# Antibody Fv variants against a Fusarium DUF4939 domain-containing protein

The target was a DUF4939 domain-containing protein from Fusarium, and the sequence used may represent a single domain.

Target sequence: MMAEVQQLRTTIRNLQAQMNARPAATTNEGSNERDLGEALKPPKPEPFRGQAADVIPFLTRMKAHFRLYKNKLNTPTKKLLYTASLIQGDAKDWFEPILRDFLENDEEAQDQDTQNIFGNWDNFEQVLKDNFGVVNEE

Starting Fv: VH: EVQLVESGGGLVQPGGSLKLSCAASGFTFSDYVINWVRQAPGKGLEWVARIASIGYDSDTYYADSVKDRFTISRDDSKNTAYLQMNNLKTEDTAVYYCARFPRSDNDDSEYWGQGTLVTVSS VL: QTVVTQEPSLTVSPGGTVTLTCGSSTGAFTDRHRVNWVQQKPGQAPRGLIGSTNNRLSGTPARFSGSLLGGKAALTLSGVQPEDEAEYYCLLLLKDGRVFGGGTKLTVL

Predicted structure:
């Protein structure tokens, strides 16, 4: 888990350096803002299965992945829909009612908990920590 | 104090266009869905369109009766929602309200504007 | 297309109790449905009363209550006052749209 995160951070740093070094004069694609992940094609992040020790590593992996796909995963709802595919085990049992509420109801018909999660990534992080990372002193 | 103020109503011929505005104040506009609701003279309420909060990508939804003719939009920097109405028909004659419905099961507030009259007549 | 049906009119004496109903053409309402209620007096903009089927909004008098009753949404007024004479609309919240009922004209005599 830590090795995966550090590998992703190193990869991001190297690609950013490559992008900054590209010749500016050939910017016929001057508005070409493709995601670094399209070039690197990193492996899919490891799922979260509900273990308290995995909460922070999982959130770290997800944030690293979002930096690689900053254009495709550029809103809270897109981030949460992608993240939903990586929530498994006991965590899936907790998340499934929230995902169902989001998918089946319009924004104003959803529960507050659903809106807090799908409308703001930082709120999702805190809710995940509260539900699975109980020993966290935060 | 929360306020919603509609403007832009008026008389227009069939086939014409009109743009309504809903100016909002007293709340964080970008966090809320904005709805347009209309009421033809002597008739009931009819939902027309909504635009989601910025957290929900400002997604738009329309009643079947106005789909492809009306476009809802928002400018969060101006705290204003818009309803662009094209190819207007006489059955579009109504008072048009903008409204902020309760956001969730924990929201006990709802706000309506005073409405703006749109008349589509030859 | 979903149609939402309300009683066209109801009459109640002051101090009495009346229940307005709101039903769907597509089947019974369940606790997974969200139904709002609005009041409209002549010449005025609508006013919200109930959100999320049974949540009294701020400023809604305690004599108003929302519920599910026999597969329909219900608005019950207990101890009706003369100022409750108005038209009442229910609003069904759907994923891809929203549907108002036809409205109930409540007469207080």
């Amino acid at each position: 888990m830590m090795a995966e995160v550090q590998q992703l951070r190193t990869t991001i740093r190297n690609l950013q350096a490559q992008m900054n070094a590209r010749p500016a004069a050939t910017t016929n694609e001057g508005s070409n803002e493709r995601d670094l992940g399209e070039a690197l094609k990193p492996p899919k992040p490891e799922p979260f299965r509900g273990q308290a020790a995995d909460v922070i590593p999982f959130l770290t992996r997800m944030k690293a992945h979002f930096r690689l796909y900053k254009n495709k995963l550029n809103t809270p709802t897109k981030k949460l829909l992608y993240t939903a595919s990586l929530i498994q085990g006991d965590a899936k049992d907790w998340f499934e009612p929230i995902l169902r509420d989001f998918l089946e109801n319009d924004e104003e018909a959803q529960d507050q908990d659903t809106q807090n999660i799908f409308g703001n990534w930082d709120n999702f992080e805190q809710v995940l920590k509260d539900n699975f990372g109980v020993v966290n002193e935060e | 104090e929360v306020q919603l103020v509609e403007s832009g109503g008026g008389l227009v011929q069939p086939g014409g266009s009109l743009k309504l505005s809903c100016a909002a104040s007293g709340f964080t506009f970008s966090d809320y869905v904005i709805n347009w609701v209309r009421q033809a003279p002597g008739k009931g309420l009819e939902w027309v369109a909504r635009i989601a909060s910025i957290g929900y990508d400002s997604d738009t939804y329309y009643a079947d009766s106005v789909k492809d003719r009306f476009t809802i939009s928002r400018d969060d920097s101006k705290n204003t929602a818009y309803l662009q109405m094209n190819n207007l028909k006489t059955e579009d004659t109504a008072v048009y309200y903008c409204a902020r419905f309760p956001r969730s099961d924990n929201d006990d507030s709802e706000y309506w504007g005073q409405g703006t009259l749109v008349t589509v007549s030859s | 297309q979903t149609v939402v049906t309300q009683e066209p009119s109801l009459t109640v004496s002051p101090g009495g109790t009346v229940t307005l109903t709101c039903g769907s053409s597509t089947g019974a309402f369940t606790d997974r449905h969200r139904v709002n209620w609005v009041q409209q007096k002549p010449g005025q903009a609508p006013r919200g009363l109930i959100g999320s089927t049974n949540n009294r909004l701020s400023g809604t008098p305690a004599r108003f209550s929302g519920s599910l009753l026999g597969g329909k949404a219900a608005l019950t007024l207990s101890g009706v006052q003369p100022e409750d004479e108005a038209e009442y609309y229910c609003l069904l919240l759907l994923k891809d749209g929203r549907v108002f009922g036809g409205g109930t004209k409540l007469t207080v005599l």

The site was mostly helical and comprised target residues T75 to K78 and much of R100 to G119, including an acidic cluster of E104, D106, E107, E108 and D111. Binder residues are labelled HC (heavy chain) or LC (light chain) and numbered sequentially along each chain. All structures and binding effects came from computation rather than experiment.

## Trial 1

Changing LC R to K at position 98 greatly improved predicted binding over the starting design, and the edit was carried forward. Both versions of this CDR-L3 residue formed salt bridges with target D106 and E108, so the contacts did not explain the gain. The compact ammonium group of lysine may have fitted these two carboxylates better than the broad guanidinium group of arginine.

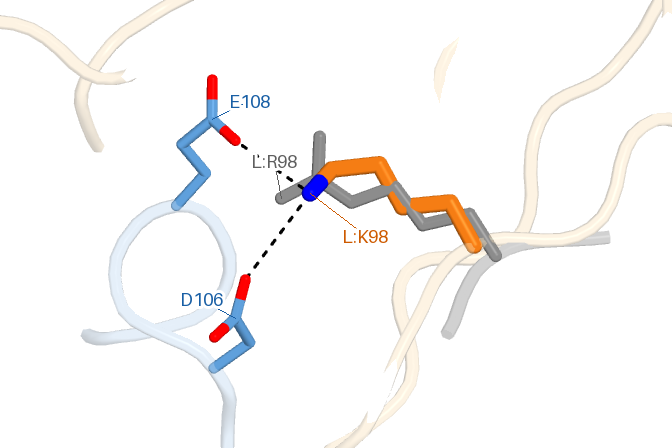
LC R to K at position 98 with target D106 and E108, showing the old side chain in gray, the new one in orange and target residues in blue. The close-ups each come from a single predicted structure, whose polar contacts are dashed; the discussion ignores those that don't recur across predictions.

## Trial 2

HC F to V at position 101 was predicted to impair binding and was dropped. This CDR-H3 residue still lay against target E108, but neighbouring HC R103, S104 and N106 lost contacts with target Q115 or Q112. A new salt bridge between LC R32 and target E4 did not compensate. The aromatic ring may have braced the loop in a way that the smaller valine could not.

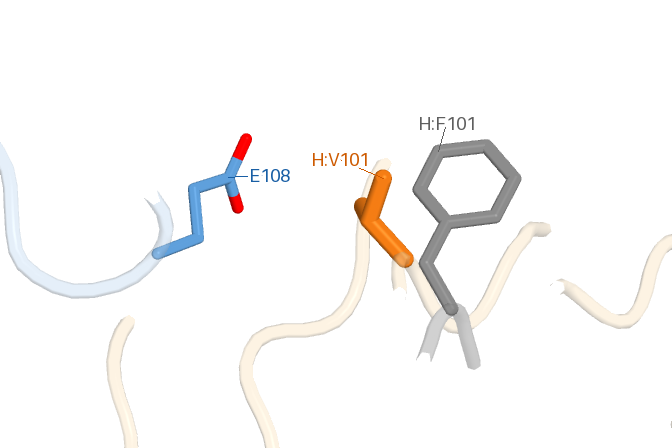
HC F to V at position 101, beside target E108.

## Trial 3

With HC P to T at position 102, predicted binding was essentially unchanged, and proline was retained. Either residue at this CDR-H3 position only grazed target E108. A hydrogen bond to target Q112 passed from HC S104 to HC N106, and LC K95 lost contact with target L103. The rigidity of proline appeared dispensable here.

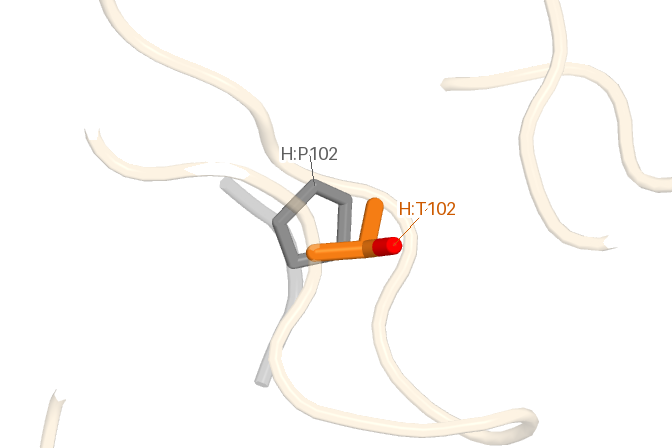
HC P to T at position 102, with no target residue near enough to draw.

## Trial 4

HC D to G at position 31 ranked about level with the best design so far and was not kept. Neither residue at this CDR-H1 position made lasting contact with the target, which probably explained why removing the charge mattered little. Elsewhere, HC Y56 gained a contact with target Q115.

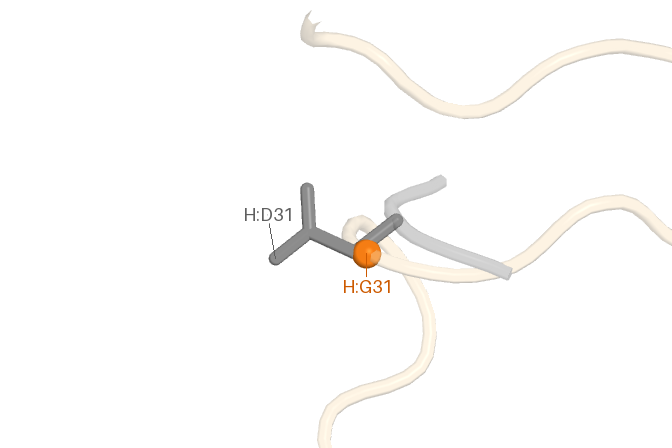
HC D to G at position 31, with no target residue within drawing range.

## Trial 5

Predicted binding was reduced by LC R to L at position 34, so arginine stayed. In CDR-L1, it had rested against target A109 and formed a salt bridge with target D111. Leucine preserved the packing but had no charge to pair with the carboxylate, the likely cause of the decline. LC K95 also lost contact with target L103.

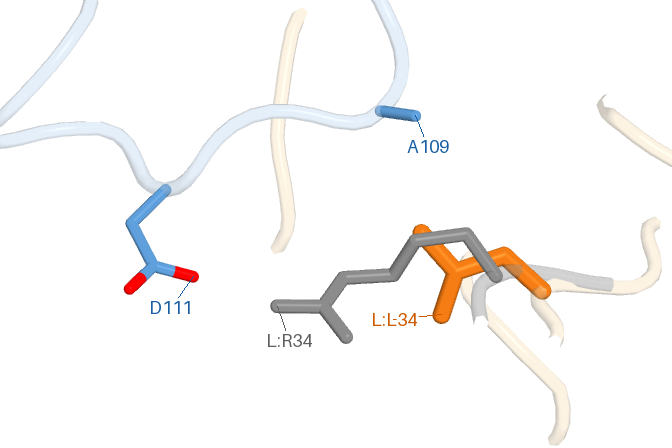
LC R to L at position 34, with target A109 and D111.

## Trial 6

HC V to I at position 33 and HC I to K at position 54 together ranked lower than the best design so far, and both were discarded. In CDR-H1, isoleucine touched target E107 and E108 as valine had, while neither residue at CDR-H2 position 54 engaged the target consistently. LC K95 lost contact with target L103, but that had also happened without penalty in trial 3. The contacts therefore identified neither the cause nor the edit responsible.

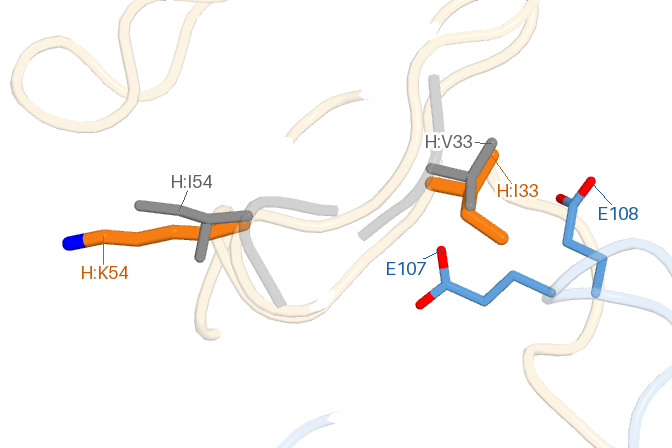
HC V to I at position 33 and I to K at position 54, with target E107 and E108.

## Trial 7

LC K to H at position 95 made no appreciable difference to predicted binding and was not adopted. The CDR-L3 lysine had lain against target L103 and E104. Histidine hydrogen-bonded to the backbone of both, kept the packing with target E104 and added a backbone-to-backbone hydrogen bond with target D106. These bonds may have done little more than replace bonds to water.

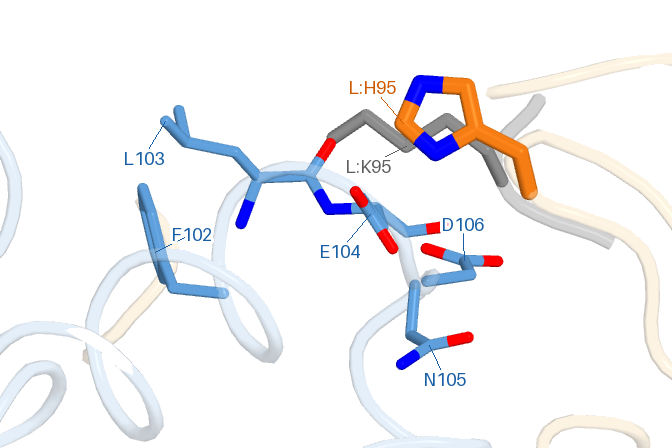
LC K to H at position 95, alongside target F102 through D106.

## Trial 8

Combining HC Y to K at position 56 with LC L to I at position 94 sharply reduced predicted binding, and neither edit was kept. The CDR-H2 tyrosine had nestled among target T77, F102, E107, Q110 and G119 and hydrogen-bonded to target Q110, whereas the CDR-L3 leucine had only brushed target D106. The variant could not be placed reliably on the target, leaving its contacts unknown. Loss of the tyrosine was the likelier cause, although the edits were not separated.

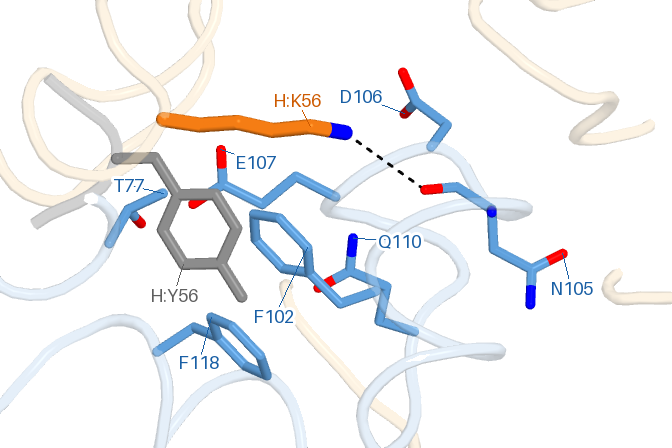
HC Y to K at position 56, with target residues including T77, F102, E107 and Q110.

## Trial 9

After LC K to S at position 95, predicted binding remained about the same, and lysine was retained. Serine kept contact with target E104 but not with target L103. Together with trial 7, this suggested that the position needed neither a long side chain nor a positive charge.

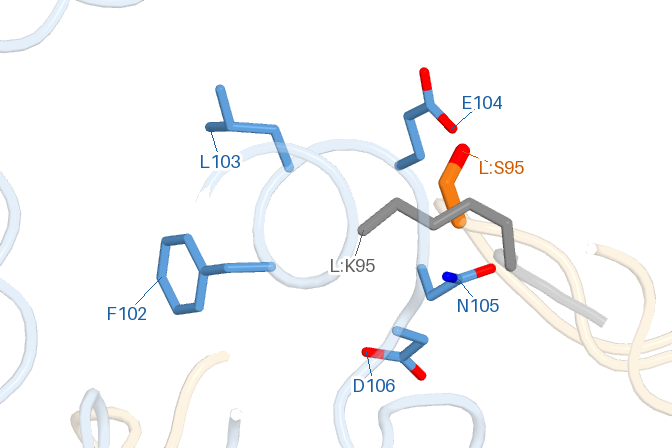
LC K to S at position 95, alongside target F102 through D106.

## Trial 10

HC F to Y at position 101, paired with LC L to G at position 94, left predicted binding effectively unchanged, and neither was carried forward. Tyrosine lay against target E108 as phenylalanine had, and glycine, like leucine, made only marginal contact with target D106. Set beside the valine variant, this was consistent with a preference for an aromatic ring at HC position 101.

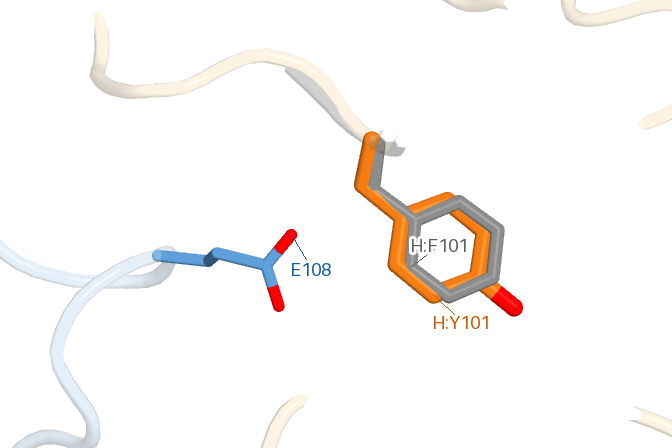
HC F to Y at position 101 beside target E108, with the earlier binder superimposed on the new pose.

## Trial 11

HC Y to R at position 56 and HC P to L at position 102 were together predicted to impair binding severely and were rejected. Arginine kept the hydrogen bond to target Q110 and touched target F102, E107 and F118, but no longer packed against target T77, Q110 or G119. Leucine, like proline, scarcely reached target E108. HC D57, R103 and S104 lost hydrogen bonds to target T77, Q115 and Q112, respectively, while the HC G55 backbone gained one to target T77. As in trial 8, a flexible cation seemed a poor substitute for the flat ring, though the second edit may have contributed.

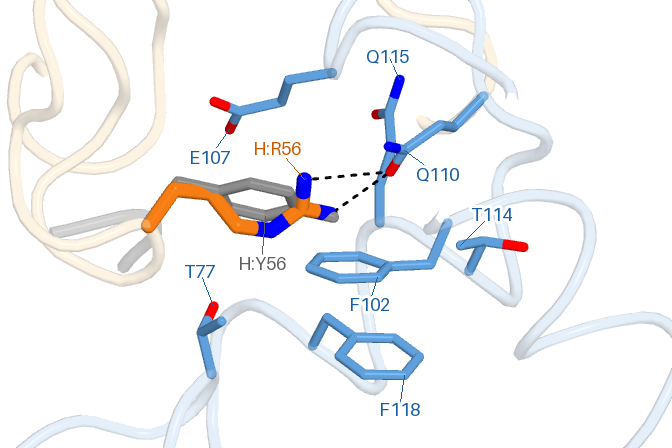
HC Y to R at position 56, with target residues including T77, F102, E107, Q110 and F118.

## Trial 12

HC R to K at position 103 ranked far lower than the best design so far and was dropped. This CDR-H3 residue kept its backbone hydrogen bond to target Q115 and gained contact with target E107, but the binder shifted. HC S53 lost its backbone hydrogen bond to target E107, and HC Y56 exchanged packing with target T77 and Q110 for a hydrogen bond to the backbone of target F102. HC V33 and A52 newly touched target D106. The arginine side chain may thus have supported the binding geometry indirectly, in a way that charge alone could not.

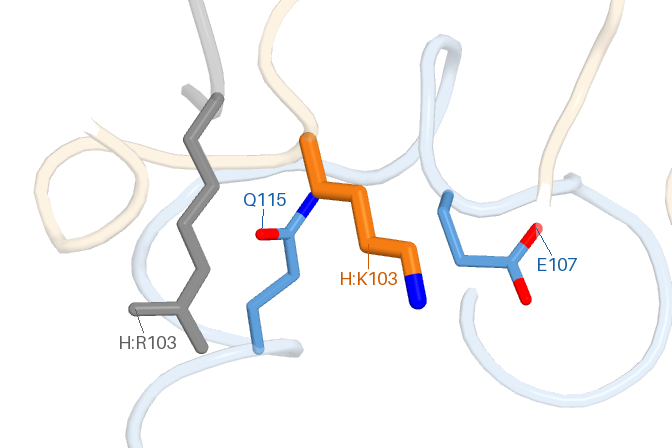
HC R to K at position 103, with target E107 and Q115.

## Trial 13

With HC G to A at position 55 and HC D to N at position 105, predicted binding was improved, and both edits were kept. In CDR-H2, glycine had only skimmed the target, whereas alanine packed against target P76 and G119 and made a backbone hydrogen bond to target T77. In CDR-H3, aspartate had placed a negative charge beside target D111. Asparagine hydrogen-bonded to that carboxylate instead and preserved the bond to the backbone of target Q112.

Elsewhere, LC K95 gained a backbone hydrogen bond with target D106, and HC Y56 lost contact with target G119. Closer packing and relief of charge repulsion were both plausible explanations, but neither edit was tested alone.

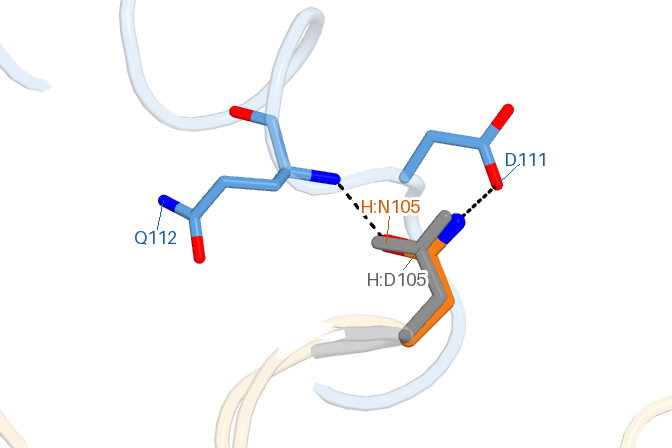
HC D to N at position 105, with target D111 and Q112.

## Trial 14

HC R to S at position 50 and HC N to D at position 106 together ranked about equal to the best design so far and were not adopted. In CDR-H2, serine gave up the salt bridge to target D106 and made no stable contact. In CDR-H3, aspartate lay against target Q112 as asparagine had. HC A55 lost its contacts with target P76 and T77, LC K95 lost its backbone bond with target D106, and LC R32 gained packing against target R100. The contacts did not explain why these losses were tolerated.

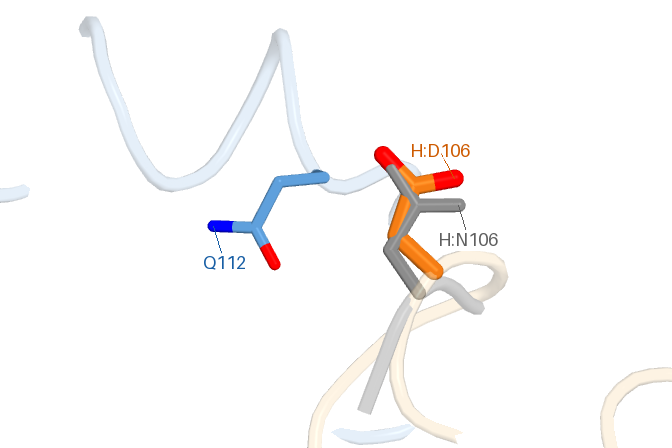
HC N to D at position 106, beside target Q112.

## Final design and target preferences

The best design overall came from trial 13 and ranked far higher than the start, with a confidently predicted interface. It carried LC R to K at position 98, HC G to A at position 55 and HC D to N at position 105.

Final Fv: VH: EVQLVESGGGLVQPGGSLKLSCAASGFTFSDYVINWVRQAPGKGLEWVARIASIAYDSDTYYADSVKDRFTISRDDSKNTAYLQMNNLKTEDTAVYYCARFPRSNNDDSEYWGQGTLVTVSS VL: QTVVTQEPSLTVSPGGTVTLTCGSSTGAFTDRHRVNWVQQKPGQAPRGLIGSTNNRLSGTPARFSGSLLGGKAALTLSGVQPEDEAEYYCLLLLKDGKVFGGGTKLTVL

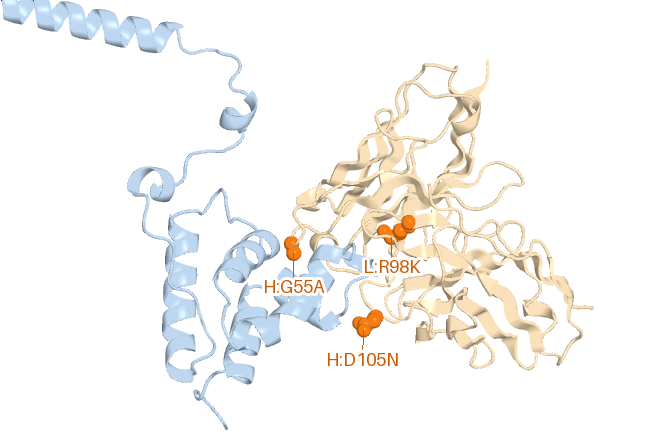
The final complex, with the target in pale blue, the binder in pale orange and side chains that differ from the start as orange spheres.

The predictions favored positive charges at specific points along the target's acidic cluster: lysine rather than arginine at LC 98, facing target D106 and E108, and arginine at LC 34, facing target D111. They also favored aromatic rings at HC 101, against target E108, and at HC 56, among target T77, F102, E107 and Q110, although the evidence for HC Y56 came only from paired edits. Arginine was strongly preferred to lysine at HC 103, and a small alanine at HC 55 was favored jointly with a neutral asparagine at HC 105. HC 31, HC 102 and LC 95 tolerated the single edits tried.

The predictions argued against removing the charge at LC 34, shrinking HC 101 to valine or replacing HC Y56 with a flexible cation, despite the acidity of the site.